# Fitting a helical minibinder to restriction endonuclease subunit S

How could a pair of helices grip a surface built largely from a loop? This site on bacterial restriction endonuclease subunit S mixed nonpolar proline and valine side chains with charged glutamates and exposed backbone groups, next to a strand bearing aromatic rings. A binder had to cover the greasy parts without leaving polar atoms stripped of water and short of partners.

Every structure and binding effect described here was predicted by computer, and none was measured.

The target sequence: MPEHWAIPALKFLLSTPITDGPHETPVPAEPQDGIVFISAEAVSSGRINFSKAWGYISRADHKRYSRKYKPQQGDIYMVKSGATTGITAMVEDNREFNIWSPLAAIRANSETAPKFLLYALRSTEFQAGVALNWSYGTQQNIGMNVLENLPLPIPPYKEQATIAATLERETARIDALIGKAEQSITLLKERRSAFITAAVTGQIDLRGKQ

The starting minibinder, 75 residues long: MSEREKMEERLEELKEEYKRVMKNFVKHLFEDLARQIREGDEEEAESAKENIRKIYEFLVKVKRRMRALEEKLAS

Folding the sequences together gives this model.
């Protein structure tokens, strides 16, 4: 780690304490009149997929829940319970919605770039700290206090934006290469399966081949 | 898009909405009520009962709309 980086607890990088959505189950509203309401399923891909909304809630409930937490562009959600615990996604625009209790909302302060924070939370080191506490912790979402106290290496603000932009570009490049490799592996597996099937159904004759 | 195709698309949207409400809202509200009764929290349990009533009314409205579309598509 560069010597000019600090290692503060996460809570010192935030403008507000980590919070979550309501722990009650709201009443559904019609999609055309309601506010989209998301939970872990909507963020499990690493981006917010509003087509996987948990449901829709009334504007009255949204207003009431917004006294505790109101979504803001740049906010980061981390899944804090269930099979996808630790997965993160960022609020990329100003659309109106709200979140349910499985999502922890993490809001960077003015000296912390949101995109840098997103990638720092995704680091192997930070995720290992989350997993250790989840494995020995509680099923009651006590992880928000634990999350706030986990250490996070951070450079001066001016370096954060540059690092985040480079990470976004390079990870997108790597993800594209991974996608192409996965397509190649899929095709090779299909070729292997087709060859085996053709041989055992008599479509090709392998007797005597070396 | 034809009028029939628009009605078919709307019907599928209502079916998905019904499934989502059953899967997400109904299940969790009954779990909330059971927990609140077990813990002796009478005020929260009464609120959960009221929410169950509201969900029933919501589901009846959705089913009514689905049936209306099904009748139009059948004619």
């Amino acid at each position: 780690m560069p010597e000019h980086w600090a290692i503060p607890a996460l809570k010192f990088l935030l403008s507000t304490p980590i919070t979550d959505g309501p722990h009650e189950t709201p009443v559904p509203a019609e999609p055309q009149d309601g506010i989209v309401f998301i939970s872990a399923e909507a963020v499990s891909s690493g981006r917010i997929n509003f087509s996987k909304a948990w449901g829709y809630i009334s504007r009255a409930d949204h207003k009431r829940y917004s006294r505790k937490y109101k979504p803001q562009q740049g906010d980061i959600y981390m899944v804090k319970s269930g099979a996808t615990t630790g997965i993160t996604a960022m609020v990329e625009d100003n659309r109106e919605f709200n979140i349910w209790s499985p999502l922890a909302a993490i809001r960077a302060n003015s000296e912390t770039a949101p995109k840098f924070l997103l990638y720092a939370l995704r680091s192997t080191e930070f995720q290992a700290g989350v997993a250790l506490n989840w494995s020995y912790g509680t099923q009651q979402n006590i992880g928000m206090n634990v999350l706030e106290n986990l250490p996070l290496p951070i450079p001066p603000y001016k370096e954060q934006a540059t690092i985040a932009a480079t990470l976004e570009r390079e990870t997108a490049r790597i993800d594209a290469l991974i996608g192409k490799a996965e397509q190649s592996i899929t095709l090779l597996k299909e070729r292997r399966s087709a060859f085996i099937t053709a041989a055992v159904t008599g479509q090709i004759d392998l007797r005597g081949k070396q | 898009m034809s009028e029939r195709e628009k009605m078919e698309e709307r019907l599928e949207e209502l079916k998905e909405e019904y499934k989502r409400v059953m899967k997400n809202f109904v299940k969790h509200l009954f779990e909330d009520l059971a927990r609140q009764i077990r813990e002796g929290d009478e005020e929260e349990a009464e609120s959960a009962k009221e929410n169950i009533r509201k969900i029933y009314e919501f589901l009846v409205k959705v089913k009514r709309r689905m049936r209306a579309l099904e009748e139009k598509l059948a004619s």

Each trial was built on the best design up to that point, which we will call the reference, and compared with it. Target residues are always identified as such, and all others belong to the binder.

## Trial 1: R20M + L29G + N51R

We begin with substitutions on both helices. On helix 1, R20 lay against target W54 and G55, and L29 against target T25. On helix 2, N51 touched target V27.

Computed binding went up sharply, and this variant became the reference. R51 kept the valine contact while adding a salt bridge to target E24 and a hydrogen bond to the backbone of target T25. M20 extended its reach to target Y56. G29 only grazed target T25, but the backbone of neighbouring H28 gained a hydrogen bond to it, while E17 lost contact with target P31. Better polar pairing along the loop probably helped, although no substitution could be credited separately.

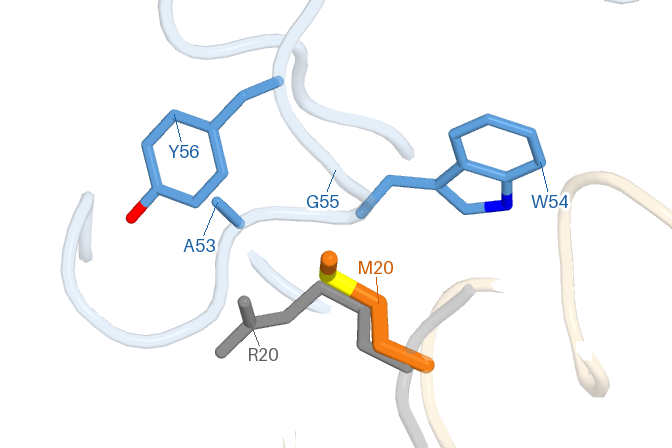
R20M beside target W54, G55 and Y56, with the old side chain gray, the new one orange and target residues blue. In every panel, a dashed line is a polar contact in that particular model; the text counts only contacts that most of the models share.

## Trial 2: E3D + H28D

Both positions lay on helix 1. E3 had no lasting contact with the target, whereas H28 nestled against target T25, W54 and W100.

The variant underperformed in silico and was set aside. D3 still had no steady partner. D28 added a hydrogen bond to target T25 but lost target W54, and D32 gave up a hydrogen bond to that same threonine. E17 regained target P31. Aspartate was plausibly a poorer neighbour for the tryptophans, since its charge prefers water.

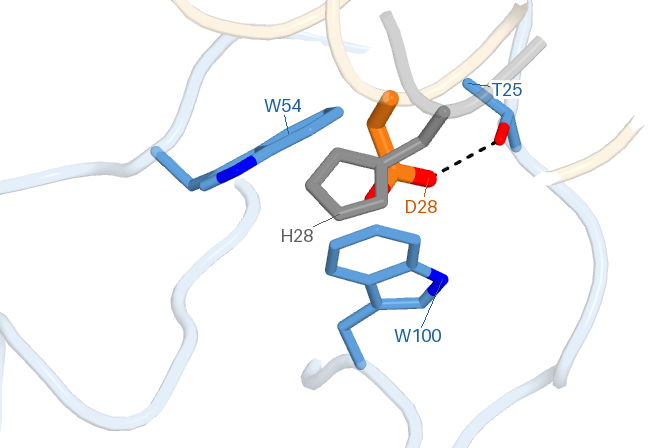
H28D among target T25, W54 and W100.

## Trial 3: F25M + R51Y

From helix 1, the F25 ring spanned target P26, V27 and P28 in the loop and target W54 and G55 in the strand. R51 held target E24, T25 and V27.

Predicted binding was greatly reduced, so the reference stayed. No reliable bound arrangement emerged, leaving no new contacts to inspect. Methionine lacks a flat ring and tyrosine lacks a positive charge, and either loss could have mattered.

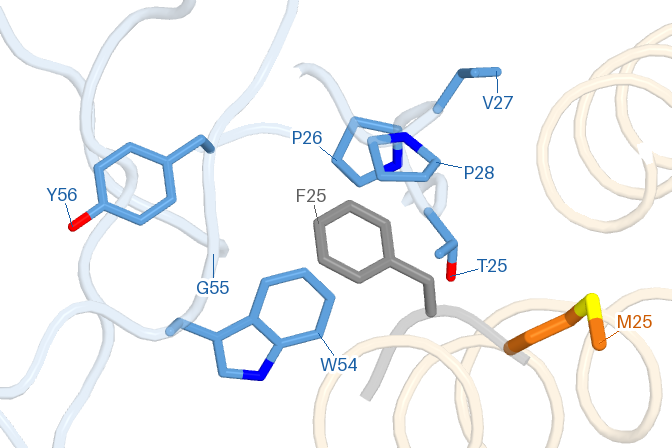
F25M laid onto the reference pose, near target P26, V27, P28, W54 and G55.

## Trial 4: N24V + R51N + K54M

N24, on helix 1, touched target W54 and hydrogen-bonded to its backbone. On helix 2, R51 and K54 both met target V27, with R51 also bonding to target E24 and T25.

This combination fell far short of the reference in silico and could not be placed with confidence. Valine's side chain cannot form hydrogen bonds, and asparagine cannot form a salt bridge, so polar anchors on both strand and loop may have gone together.

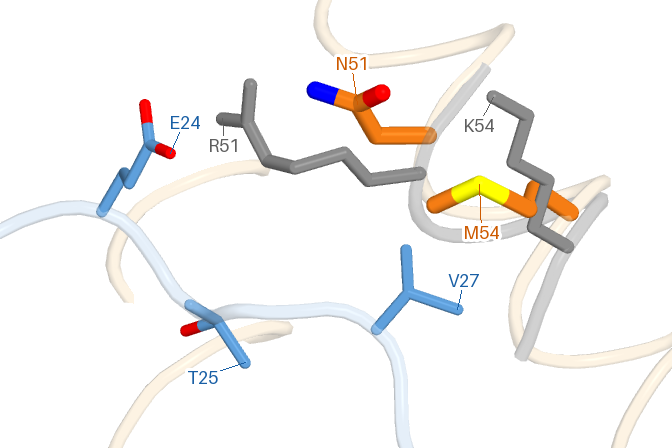
R51N + K54M overlaid on the reference pose, with target E24, T25 and V27.

## Trial 5: F58K

Now consider F58 on helix 2, whose ring covered target P28, A29 and E30.

With lysine there, computed binding dropped steeply, and the binder's position became uncertain. One might have expected a positive charge to suit the nearby glutamate. This single substitution suggested that a broad nonpolar face against the loop was worth more.

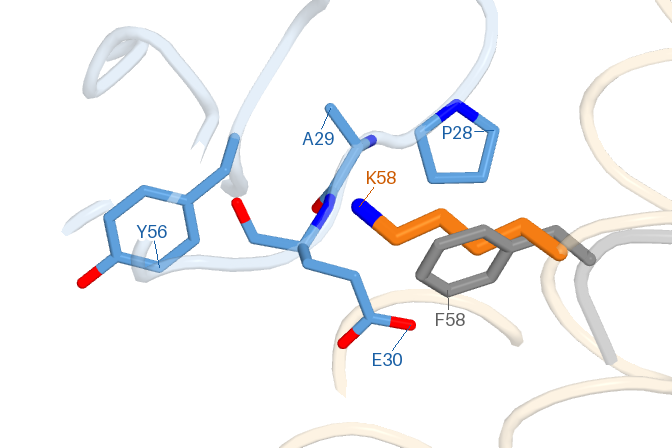
F58K placed in the reference pose, beside target P28, A29 and E30.

## Trial 6: M20V + R65P

M20 ran along target W54, G55 and Y56, while R65 on helix 2 formed a salt bridge with target E30.

The pair underperformed badly in silico, giving no trustworthy complex. Proline removes the charge and tends to disrupt a helix, and valine has less reach than methionine. The cost could have come from either.

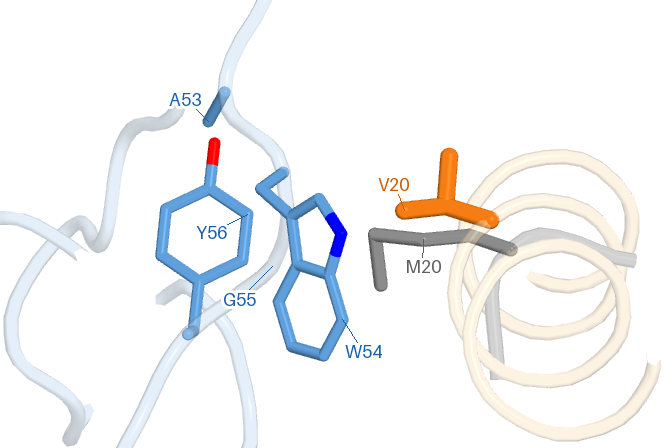
M20V superimposed on the reference pose, alongside target W54, G55 and Y56.

## Trial 7: V21E + F25L + D32T

Along helix 1, V21 touched target P28, F25 bridged loop and strand, and D32 hydrogen-bonded to the backbone and side chain of target T25.

Predicted binding was much reduced, and the bound geometry was unresolved. A charge beside the target proline, a smaller nonpolar surface at 25 and the loss of the carboxylate at 32 were all possible causes.

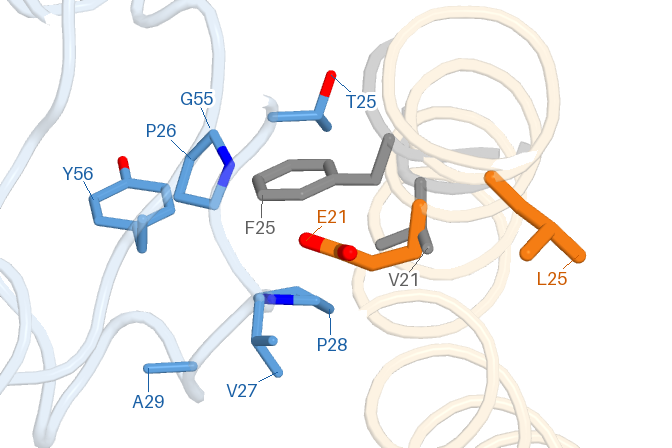
V21E + F25L laid onto the reference pose, near target P26, V27, P28 and G55.

## Trial 8: E17L + F25I + F58A

E17 on helix 1 sat near the like charge of target E30. F25 and F58, from different helices, both pressed against target P28 and its neighbours.

Computed binding went down heavily, with no dependable placement. Removing both rings probably left much of the loop uncovered, and the effect of E17L could not be read separately.

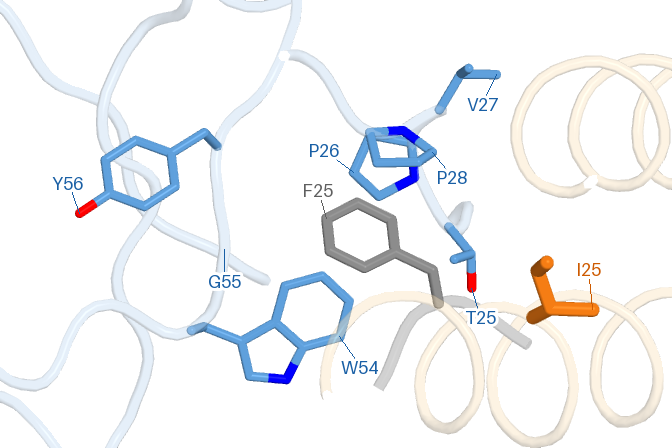
F25I overlaid on the reference pose, with target P26, V27, P28 and W54.

## Trial 9: F25P + D32E

Again F25 lay across the target's loop and strand, and D32 supplied hydrogen bonds to target T25.

The result was a large fall in predicted binding and no convincing complex. Proline within a helix lacks the backbone hydrogen needed for regular helical bonding, and here it also displaced a ring. That made it a natural suspect, though the longer acid at 32 was not tested alone.

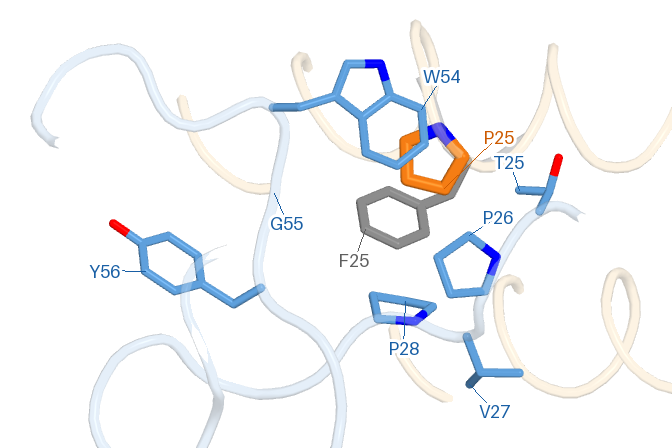
F25P placed in the reference pose, near target P26, V27, P28 and W54.

## Trial 10: F25L + H28D + D32N

These residues occupied successive turns of helix 1. F25 and H28 shared target W54, while H28 and D32 shared target T25.

In silico, the variant underperformed by a wide margin, and its contacts could not be assigned. H28D had accompanied a milder decline in trial 2, which suggested an added cost from losing the ring at 25, the charge at 32, or both.

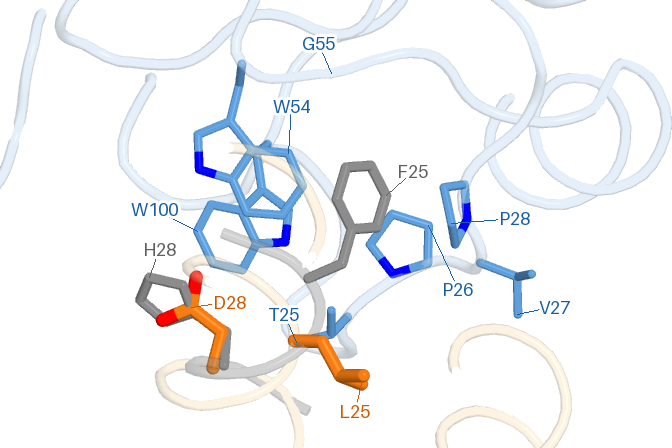
F25L + H28D superimposed on the reference pose, among target T25, P28, W54 and W100.

## Trial 11: F58I

Isoleucine replaced the ring that rested on target P28, A29 and E30, keeping the position nonpolar.

Predicted binding was strongly reduced, and no bound pose was credible. Taken with F58K, this implied that greasiness alone was insufficient. A branched side chain probably could not reproduce the reach and flat face of phenylalanine.

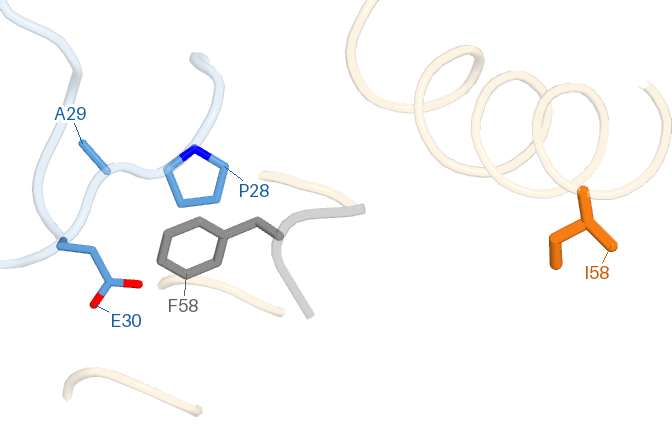
F58I laid onto the reference pose, beside target P28, A29 and E30.

## Trial 12: D32Y

D32 engaged both the backbone and the hydroxyl of target T25. Tyrosine brought a hydroxyl of its own, on a large ring.

Computed binding plunged, leaving the interface undefined. A compact carboxylate can accept hydrogen bonds through either oxygen, an arrangement that the bulky phenol was unlikely to match.

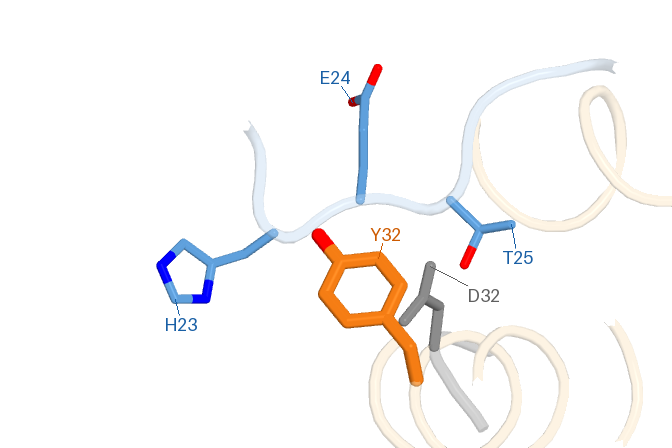
D32Y overlaid on the reference pose, with target H23, E24 and T25.

## Trial 13: H28M

H28 leaned on target T25, W54 and W100, and its backbone hydrogen-bonded to the threonine.

Methionine underperformed severely in silico, with no reliable pose, so the trial 1 design remained the reference. Methionine often sits well against aromatic rings, but here its length may have hindered the close approach of helix to loop.

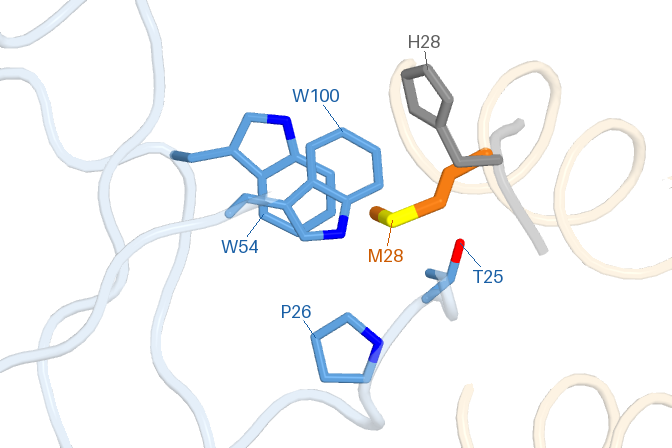
H28M placed in the reference pose, among target T25, W54 and W100.

## Trial 14: E17L

E17 carried its negative charge close to target E30. This time leucine replaced it with no accompanying substitution.

Predicted binding improved, and E17L was carried into the new reference. L17 settled against target P31. It probably helped both by relieving repulsion between the glutamates and by giving the proline ring a nonpolar partner. The decline in trial 8 therefore seemed to stem from the missing phenylalanines.

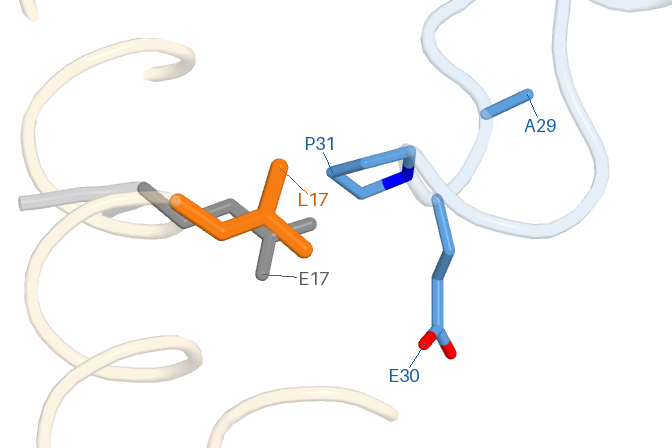
E17L beside target A29, E30 and P31.

## Trial 15: H28I

In the updated reference, H28 touched target W54 and W100 and kept its backbone hydrogen bond to target T25.

Computed binding went down markedly, and the substitution was dropped. I28 retained the backbone bond and target W100 but lost target W54. The effects spread: D32 lost its hydrogen bonds to target T25, and R51 came away from target V27. Branching so near the backbone may have nudged the binder out of alignment with the loop.

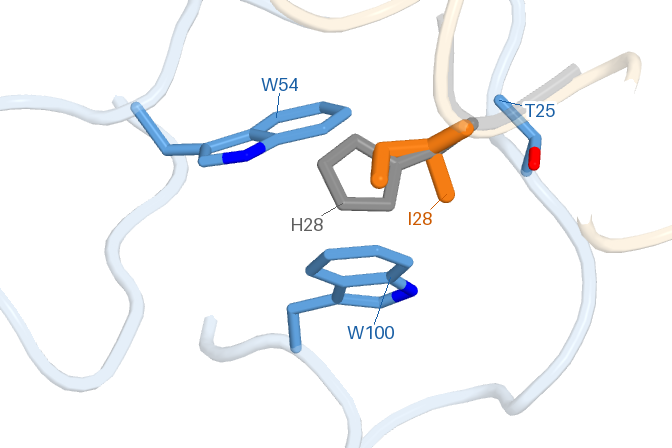
H28I with target T25, W54 and W100.

## Trial 16: H28A + D32E

H28 faced target W54 and W100, and one turn along, D32 bonded to target T25. The first side chain was shortened and the second lengthened.

Together they outperformed the reference in silico, and both were kept. Despite its size, A28 touched both tryptophans and preserved the backbone hydrogen bond. E32 maintained the bonds to target T25 and added contact with target E24. Alanine may have fitted where methionine and isoleucine were awkward, without aspartate's charge, and both new residues favor helices. Their individual shares remained unknown.

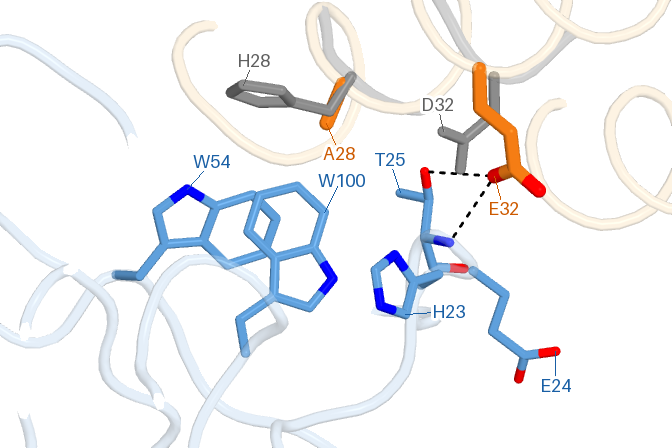
H28A + D32E near target E24, T25, W54 and W100.

## Trial 17: R65M

R65 paired with target E30. Methionine kept a long, flexible side chain there but carried no charge.

Predicted binding was drastically reduced, no secure placement was found, and the reference stood. Unlike the proline of trial 6, methionine is comfortable in a helix, so this result pointed more directly to the salt bridge.

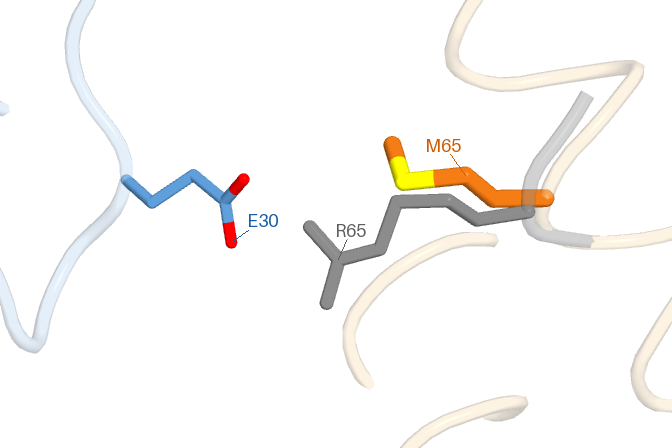
R65M laid onto the reference pose, beside target E30.

## Trial 18: G29L + E32D + F58H

G29 only brushed target T25, E32 engaged target E24 and T25, and F58 covered target P28, A29 and E30. The substitutions at 29 and 32 restored starting residues.

The variant greatly underperformed in silico and was not kept. L29 touched target T25 and bonded to it through its own backbone. D32 kept the hydrogen bonds but lost target E24, H58 no longer reached target E30, and L17 parted from target P31. These scattered losses may have outweighed the local gain, though the responsible substitution was not isolated.

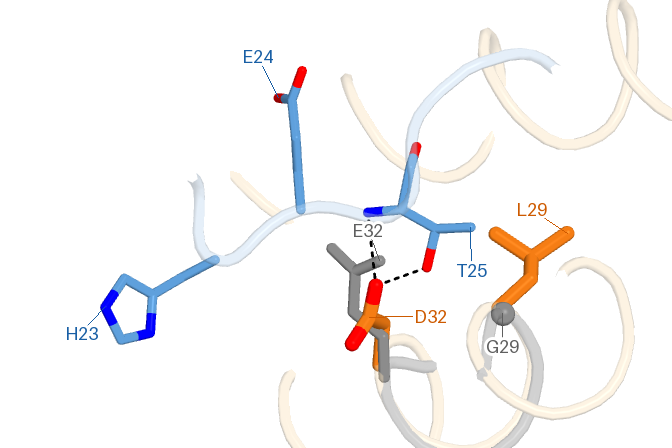
G29L + E32D beside target H23, E24 and T25.

## What this target asked of a binder

The best design overall came from trial 16. It carried E17L + R20M + H28A + L29G + D32E + N51R, far outperformed the start in silico, and had a confidently predicted interface.

Its sequence: MSEREKMEERLEELKELYKMVMKNFVKAGFEELARQIREGDEEEAESAKERIRKIYEFLVKVKRRMRALEEKLAS

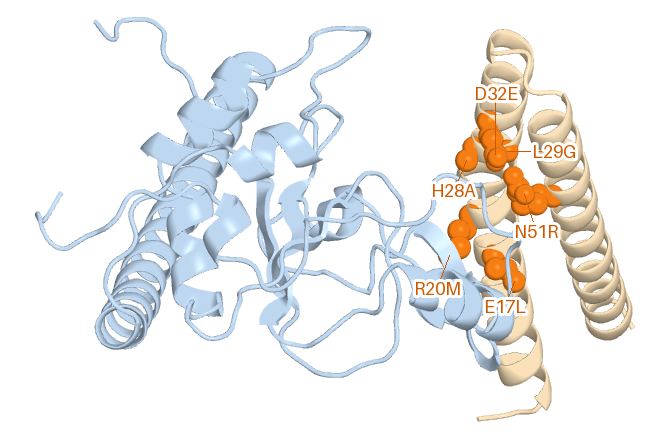
The whole final complex, with the target pale blue, the binder pale orange and side chains that differ from the start as orange spheres.

So what should we take away? The predictions favored a nonpolar centre, with F25, F58, V21 and I55 gathered around target P28. The case for phenylalanine was direct at 58, whereas F25 was only ever replaced alongside other residues. Nearby, they favored leucine at 17 against target P31, and the best design placed M20 against target G55 and Y56.

Around that centre, the predictions favored matched polar partners: arginines at 51 and 65 for target E24 and E30, and a carboxylate at 32 for target T25, with N24 retained against the backbone of target W54. Small residues at 28 and 29 suited the closest approach to the loop, although each arrived with other substitutions.

They argued against an acid at 17, long, branched aliphatic or acidic side chains at 28, tyrosine at 32 and a neutral replacement at 65. Every variant that removed F25 or F58, or put proline into a helix, had much lower predicted binding.